A binder for this site on the DeoR/GlpR transcriptional regulator from Lactobacillus faces a mixed chemical problem. Hydrophobic side chains lie among acidic and basic ones, across helices, strands and loops, so a partner has to cover nonpolar surface while compensating the polar groups it takes out of water. All structures and binding changes described here are computational predictions, not experimental observations.

The target sequence is: MKFERLNEIENILKINGSVSVNDLSKRFKVSKETIRKDLDYLSSKKKIGRVHGGAYSFEYNKSVPYSARDKMLVNEKKEIASIAADLIDDGNTLFIDSSTTSIQVLKKLLSDGKKLKVITNSLTCANIALKNDNIDIYMIGGSLNKKNMSFKTQTPEIYNSFNADYAVLSPSGIDVKCGITDKSASSSKMLSSFIKRAKHTLIVADHSKLDSVSAFSVSPLTEIDGIITDKINDSNSWQSAAQKYSFFIKEI

The starting design, a 63-residue minibinder, is: MSEIERLLAEMRRRVEAVNASPGREASREDIKFLFKAQSRLKKLGVSVAVILGNGLKLTRRLR

Structure prediction before any mutation:
Amino acid sequence: MKFERLNEIENILKINGSVSVNDLSKRFKVSKETIRKDLDYLSSKKKIGRVHGGAYSFEYNKSVPYSARDKMLVNEKKEIASIAADLIDDGNTLFIDSSTTSIQVLKKLLSDGKKLKVITNSLTCANIALKNDNIDIYMIGGSLNKKNMSFKTQTPEIYNSFNADYAVLSPSGIDVKCGITDKSASSSKMLSSFIKRAKHTLIVADHSKLDSVSAFSVSPLTEIDGIITDKINDSNSWQSAAQKYSFFIKEI
Amino acid sequence: MSEIERLLAEMRRRVEAVNASPGREASREDIKFLFKAQSRLKKLGVSVAVILGNGLKLTRRLR
Repeated sequence: MKFERLNEIENILKINGSVSVNDLSKRFKVSKETIRKDLDYLSSKKKIGRVHGGAYSFEYNKSVPYSARDKMLVNEKKEIASIAADLIDDGNTLFIDSSTTSIQVLKKLLSDGKKLKVITNSLTCANIALKNDNIDIYMIGGSLNKKNMSFKTQTPEIYNSFNADYAVLSPSGIDVKCGITDKSASSSKMLSSFIKRAKHTLIVADHSKLDSVSAFSVSPLTEIDGIITDKINDSNSWQSAAQKYSFFIKEI
Repeated sequence: MSEIERLLAEMRRRVEAVNASPGREASREDIKFLFKAQSRLKKLGVSVAVILGNGLKLTRRLR
């Protein structure tokens, strides 16, 4: 039991980069003191760093792989996608990022029989388009990041050649103060460009993305039109932000 | 009646109807209208917040 718990804590850190004592206590149904001892043990083995109320991975320089994210919070992502898909009209042109949540939106749109033009760097979107005549796709290609199933362009000025009705995006961090943030300079440039070139920007994000700040700034909350999420932990802060910055926010 | 006034009036009507309804759950049609109206008003320089949680809240800012 303890070794299994320790291994799972390490796996969560590998995927998420950080953990909280409160969340681990609830997840494993053990006391917070037991979790603190576990984290102290892992820290003594120089596998993690400690912070107040949690821990972080020393080796968290890597995005969680697409294949792992695709299996996390699946029902929540599908519910988010159902609401987002209703906002998007047949024949619309979309910017879609490579996130698993944004891909669920595309799948729902196709399940609803909508015809779309899609502009993306996502290999997953390309694979879906190969199997579905309803998608007219433009791939922003480049070097393939196999972990994220996405291409990185060497010519980011290409983003200025496009306009879309919607940007459907799931950045890695969304914070009432810091706004939209992401984990790499290249993805942050793409997301920022998509936000600027779309008529409407929809942020589709599960709760693990809210109240989180990643290293690269993408955009202030004034530049988005909506956030669709499964859960908001700090409802007062997000209600105040929605009023201040004039965006739509929906919990499923 | 200006476009701004028409959009605000219809947004208020839909919000009030949802909040008076059993369960206080917005329909998919109401969600779509409120989102697009807020986005249009924002482009016209009118800041409007569409609510969170149970029921709906509409707040207009003067600037």

Each mutant makes one substitution in the current lead, the best design up to that point, which is initially the starting design.

With tyrosine in place of Lys42, in the binder's second helix, the complex is predicted to be less stable. The lysine hydrogen-bonds to the backbone of target Thr222, Ile224, Tyr245 and Ser246, whereas the tyrosine only grazes target Lys199, and the binder sits differently. A bulky phenol probably cannot replace an ammonium group that reaches several backbone carbonyls at once. Lys42 stays.

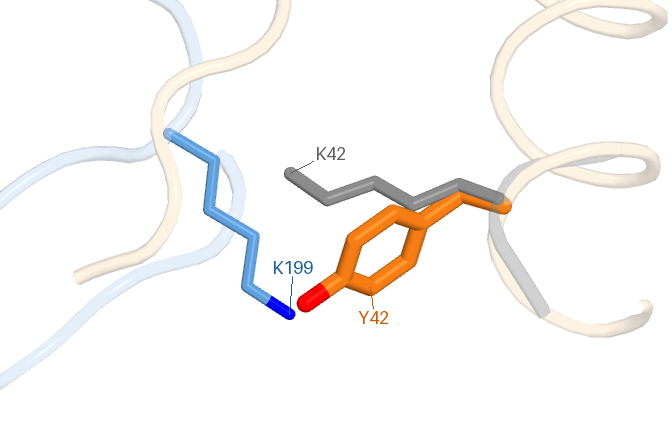
Tyrosine (orange) in place of binder Lys42 (gray) near target Lys199 (blue), with the old binder laid onto the new pose. The close-ups each come from a single predicted structure, whose polar contacts are dashed; the discussion ignores those that don't recur across predictions.

When glutamate is put in place of Lys32, on the same helix, contact with the target should weaken. Both side chains lie against target Leu87, but the lysine forms a salt bridge with target Asp89, and the glutamate brings a negative charge close to it. Exchanging attraction for repulsion is the likely cost, and the lysine is retained.

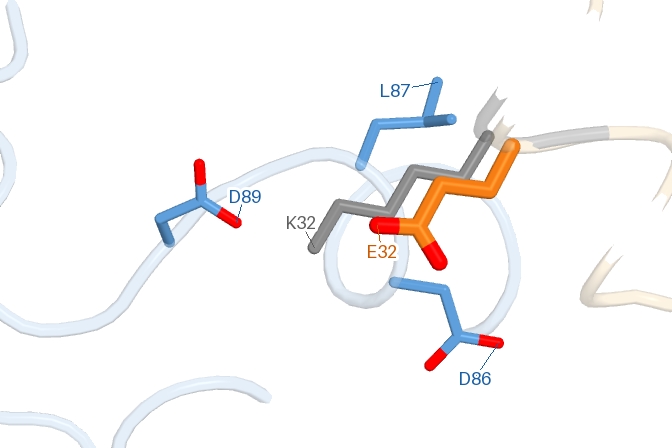
Glutamate in place of binder Lys32, with target Asp86, Leu87 and Asp89.

Introducing leucine in place of Phe35, also in the second helix, is expected to lower binding sharply. The phenylalanine rests against target Leu87, Tyr166, Leu202, Asp225 and Phe248, a largely hydrophobic patch. The mutant cannot be placed reliably on the target, so its contacts are unknown, though the smaller side chain plausibly fills the patch too poorly to anchor the helix. The current lead is unchanged.

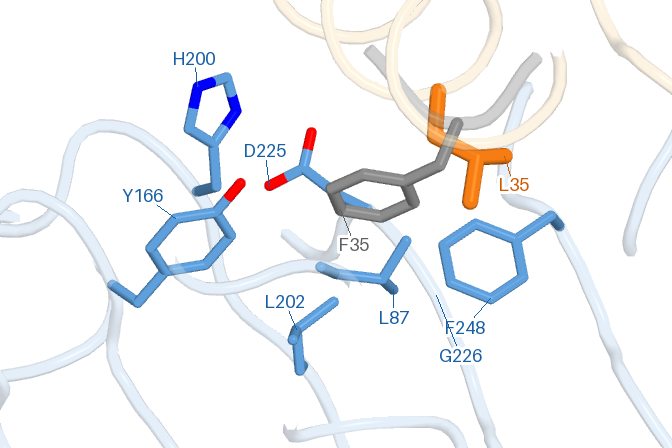
Leucine in place of binder Phe35, with target residues including Leu87, Tyr166, Leu202 and Phe248.

Per the model, leucine in place of Thr59, in the binder's second strand, probably enhances recognition of the target. The threonine only brushes target Gln243, and the leucine makes no consistent target contact in this mutant, so the contacts do not explain the gain. Leu59 is carried forward in the current lead.

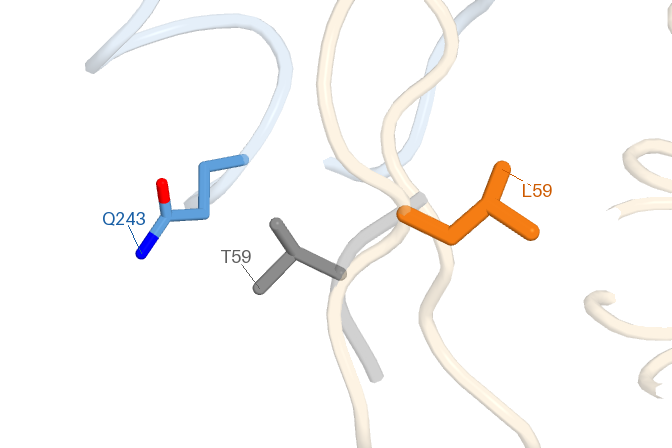
Leucine in place of binder Thr59, with target Gln243.

Benchmarked against the current lead, the mutant with isoleucine in place of Arg28 ranks far lower for predicted binding. From the second helix, the arginine hydrogen-bonds to both the side chain and the backbone of target Ser82 and forms a salt bridge with target Asp86. Isoleucine merely leans on Asp86. Binder Phe35 gains a contact with target His200, but this apparently falls well short of replacing the polar interactions. Arg28 is kept.

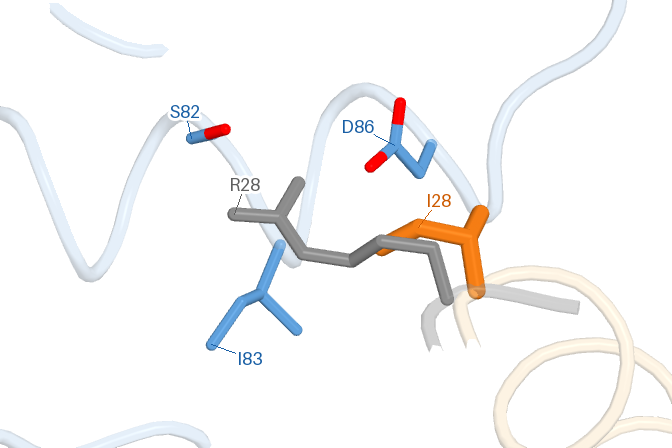
Isoleucine in place of binder Arg28, with target Ser82, Ile83 and Asp86.

Following the substitution of methionine in place of Phe35, the modelled complex is less stable. Methionine still meets target Leu87 and Phe248 and reaches Lys250, but gives up Tyr166, Leu202 and Asp225. Binder Ile51 also loses contact with target Ala242. A flexible chain seems to cover only part of the surface that the flat ring occupies, and the substitution is dropped.

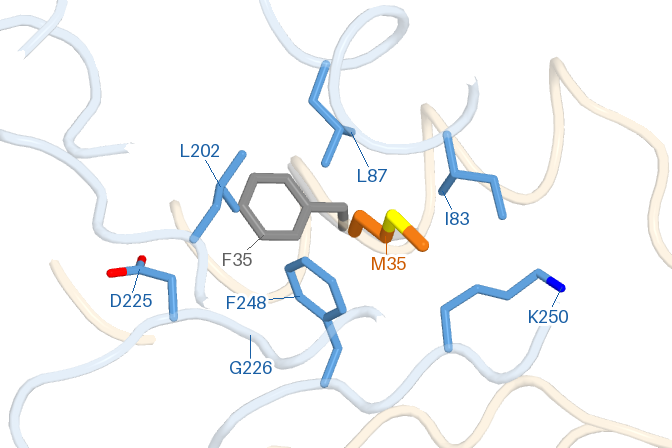
Methionine in place of binder Phe35, with target residues including Leu87, Leu202, Phe248 and Lys250.

With glutamine in place of Val50, in the binder's first strand, binding is expected to weaken. The valine sits against target Phe248, and its backbone hydrogen-bonds to that of target Ile249, pairing strand with strand. Glutamine only skims target Phe247 and Ile249, and neighbouring binder Ile51 parts from target Ala242. A compact, hydrophobic, β-branched residue probably suits this pairing better than a long polar one, so Val50 remains.

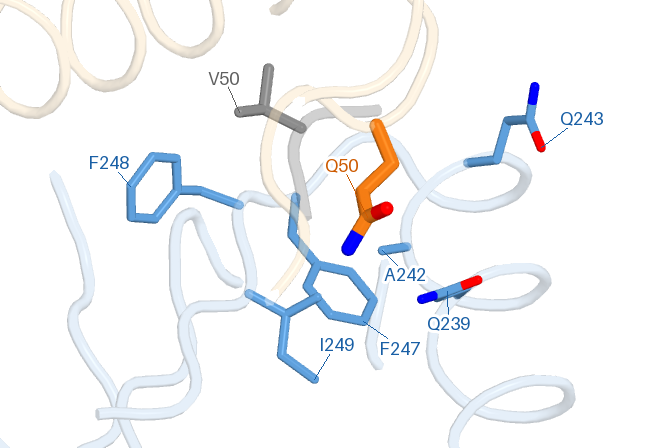
Glutamine in place of binder Val50, with target residues including Ala242, Phe247, Phe248 and Ile249.

Introducing aspartate in place of Leu52, further along that strand, is predicted to raise binding. Both residues make backbone hydrogen bonds with target Ile249 and Glu251 and touch target Lys250. Aspartate gives up a contact with target Phe248 but adds a salt bridge to Lys250, a plausible source of the gain. Elsewhere, binder Arg28 now meets target Ile83, and the backbone of binder Arg60 bonds to target Gln243, which binder Ala49 no longer touches. Asp52 joins Leu59 in the current lead.

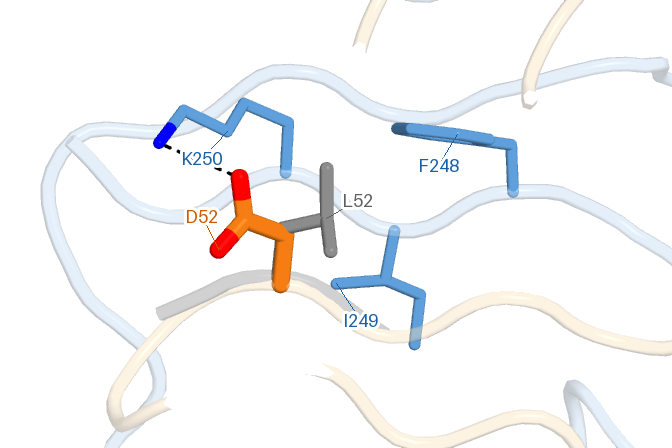
Aspartate in place of binder Leu52, with target Phe248, Ile249 and Lys250.

According to the model, leucine in place of Ile31, in the second helix, probably leaves recognition intact. Either isomer lies against target Phe248 and Lys250, suggesting that this contact is insensitive to where the side chain branches. The current lead keeps Ile31.

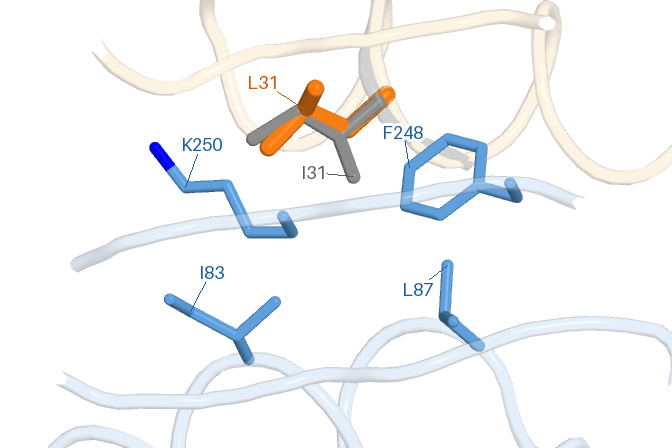
Leucine in place of binder Ile31, with target Ile83, Leu87, Phe248 and Lys250.

Compared with the current lead, the mutant with serine in place of Arg60, in the second strand, ranks about equally for predicted binding. The hydrogen bond from the arginine's backbone to target Gln243 disappears, and the serine finds no lasting partner on the target. Binder Ser47, in a loop, gains a bond to the backbone of Gln243, which may offset the loss. The substitution is not adopted.

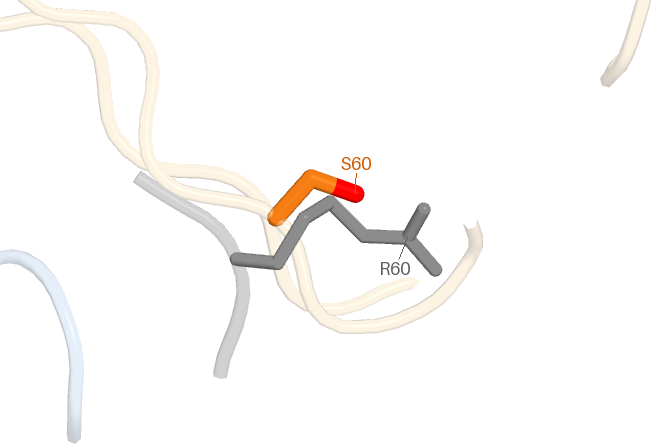
Serine in place of binder Arg60, with no target residue close enough to be drawn.

With histidine in place of Ser39, in the second helix, the complex is computed to be about equally stable. The serine hydrogen-bonds to target His200 and Asp225. Histidine keeps the bond to Asp225 and rests against His200, while binder Gln38 gains a bond to the backbone of target Phe247. The position appears to accept a larger polar group that engages the same partners. Ser39 stays.

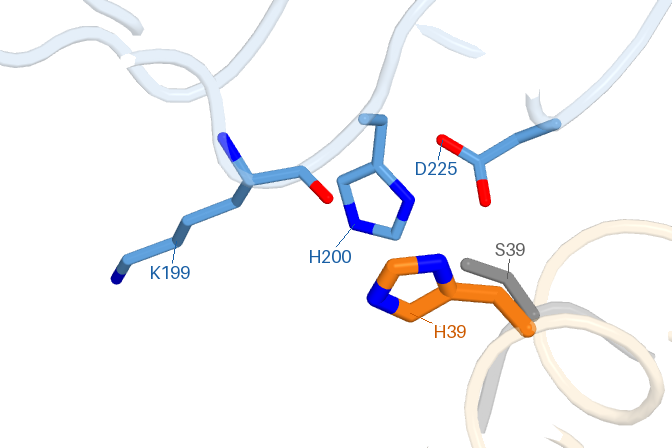
Histidine in place of binder Ser39, with target Lys199, His200 and Asp225.

When glutamate is put in place of Asp52, modelled contact with the target weakens greatly. Glutamate keeps the contact and salt bridge with target Lys250, but the backbone bonds to target Ile249 and Glu251 are lost, as is the one between binder Val50 and Ile249. Among other shifts, binder Ala49 moves from target Ala242 to Gln243. The extra methylene may make the salt bridge harder to accommodate beside the paired strands, although one structure cannot establish the cause. Asp52 is retained.

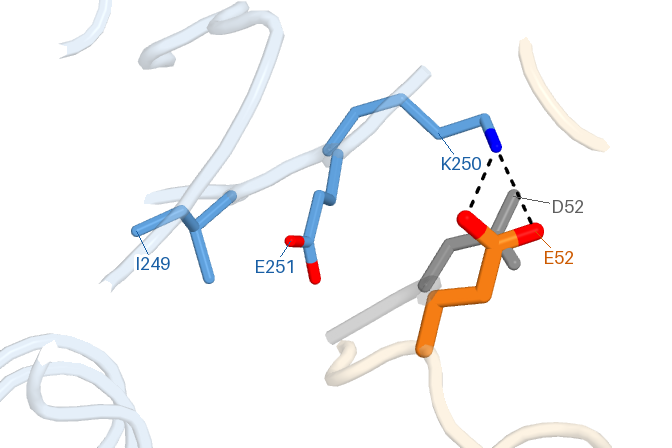
Glutamate in place of binder Asp52, with target Ile249, Lys250 and Glu251.

Introducing valine in place of Phe35 is predicted to lower binding severely. Of the ring's target partners, valine reaches only Leu87 and Phe248. Along the same helix, binder Arg28 loses its packing against target Ser82 and its bond to that residue's backbone, and binder Ile31 leaves target Phe248. Together with the leucine and methionine results, this suggests that hydrophobicity is insufficient without the ring's size and shape. Phe35 remains.

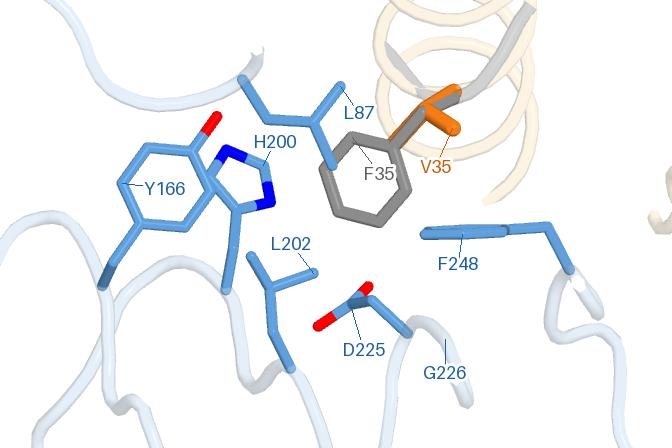
Valine in place of binder Phe35, with target residues including Leu87, Tyr166, Leu202 and Phe248.

Per the model, tyrosine in place of Arg60 probably leaves recognition much as it is. As with serine, the new residue has no persistent target contact, the backbone bond to target Gln243 is lost, and binder Ser47 bonds to the Gln243 backbone. Similar outcomes for such different residues imply that this side chain contributes little. The current lead keeps Arg60.

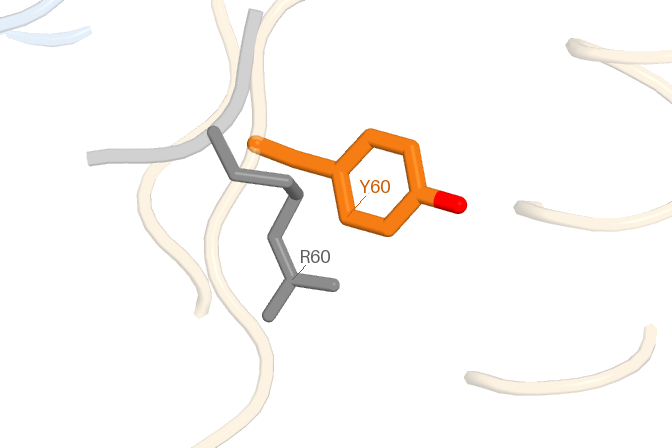
Tyrosine in place of binder Arg60, with no target residue near enough to be drawn.

Set against the current lead, the mutant with valine in place of Ala49, in the first strand, ranks lower for predicted binding. Alanine touches target Ala242; valine also reaches target Gln243 and Ser246, and binder Ser47 gains a bond to Ser246. However, binder Gln38 and Val48 lose their hydrogen bonds with Ser246, and Gln38 comes away from target Phe247. The added bulk seems to win contacts at its neighbours' expense, and Ala49 stays.

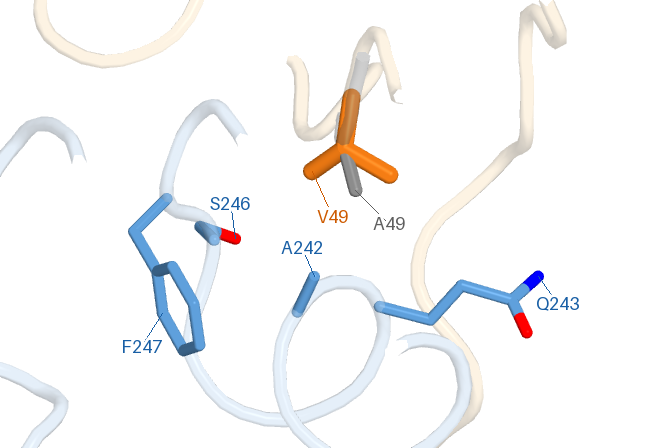
Valine in place of binder Ala49, with target Ala242, Gln243, Ser246 and Phe247.

Following the substitution of valine in place of Gln38, in the second helix, the complex is predicted to be more stable. Valine preserves the contact with target Phe247 but lacks the glutamine's bond to the backbone of target Ser246, and binder Val48 also loses its bond to Ser246. In exchange, binder Leu34, Phe35 and Ser39 gain packing against target Phe248, Gly226 and Asp225, respectively. The shorter, nonpolar side chain may let the helix settle more closely. Val38 enters the current lead.

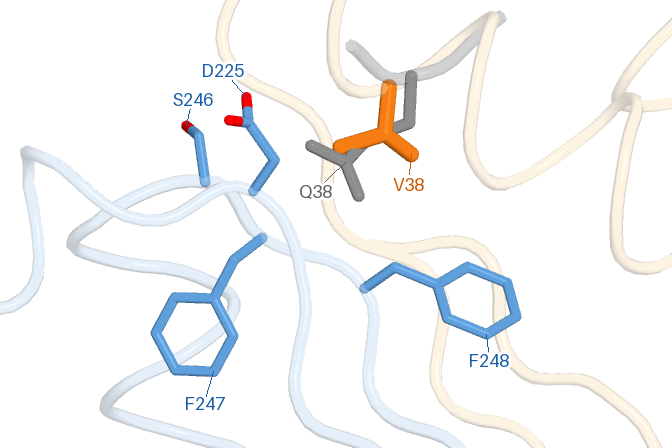
Valine in place of binder Gln38, with target Asp225, Ser246, Phe247 and Phe248.

When glutamate in place of Asp52 is applied to the lead carrying Val38, binding is expected to weaken greatly. Here glutamate keeps the backbone bonds to target Ile249 and Glu251 as well as the contact and salt bridge with Lys250, and only the contact of binder Arg28 with target Ile83 is lost. Broken strand pairing therefore cannot account for both glutamate results, and the contacts leave the size of this penalty unexplained. Asp52 stays.

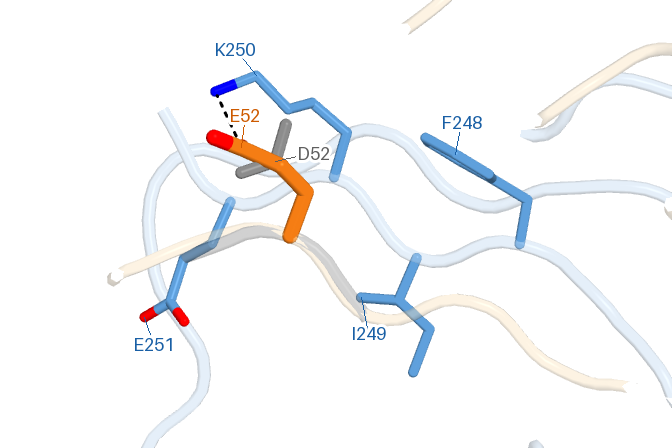
Glutamate in place of binder Asp52, with target Phe248, Ile249, Lys250 and Glu251.

The best design overall carries valine in place of Gln38, aspartate in place of Leu52 and leucine in place of Thr59. It ranks far above the starting design for predicted binding, and its interface is modelled with confidence.

Its sequence is: MSEIERLLAEMRRRVEAVNASPGREASREDIKFLFKAVSRLKKLGVSVAVIDGNGLKLLRRLR

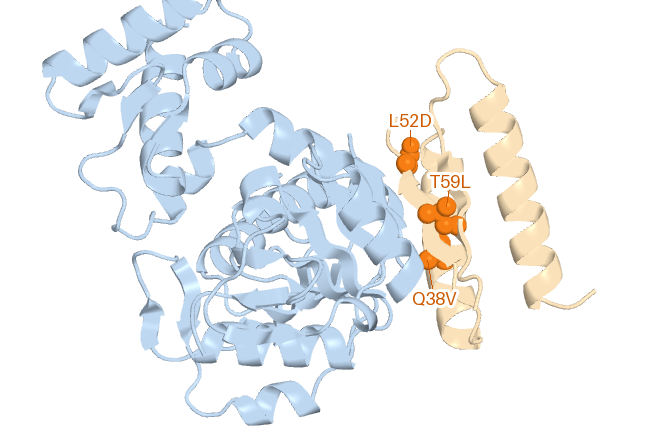
The whole final complex, with the target in pale blue, the binder in pale orange and the side chains that differ from the start as orange spheres.

The predictions favor a binder that engages this target through a helix and a paired strand. On the helix, they favor phenylalanine at position 35, covering the patch around target Leu87, Tyr166, Leu202 and Phe248. Basic binder residues flank it: Arg28 for target Ser82 and Asp86, Lys32 for target Asp89, and Lys42 for the backbone of target Thr222, Ile224, Tyr245 and Ser246. A compact nonpolar residue, valine, is preferred to glutamine at position 38, beside target Phe247.

On the strand, the predictions favor a small alanine at 49, a hydrophobic valine at 50 and the short acid aspartate at 52, facing target Lys250. Leucine is preferred to threonine at 59 for unclear reasons, although it does touch target Gln243 in the final complex. Binder positions 31, 39 and 60 tolerate the replacements tried. The changes to avoid are non-aromatic replacements for Phe35, removal or reversal of the positive charge at 28, 32 or 42, extra bulk at 49, a long polar side chain at 50, and glutamate at 52, even though it preserves the charge.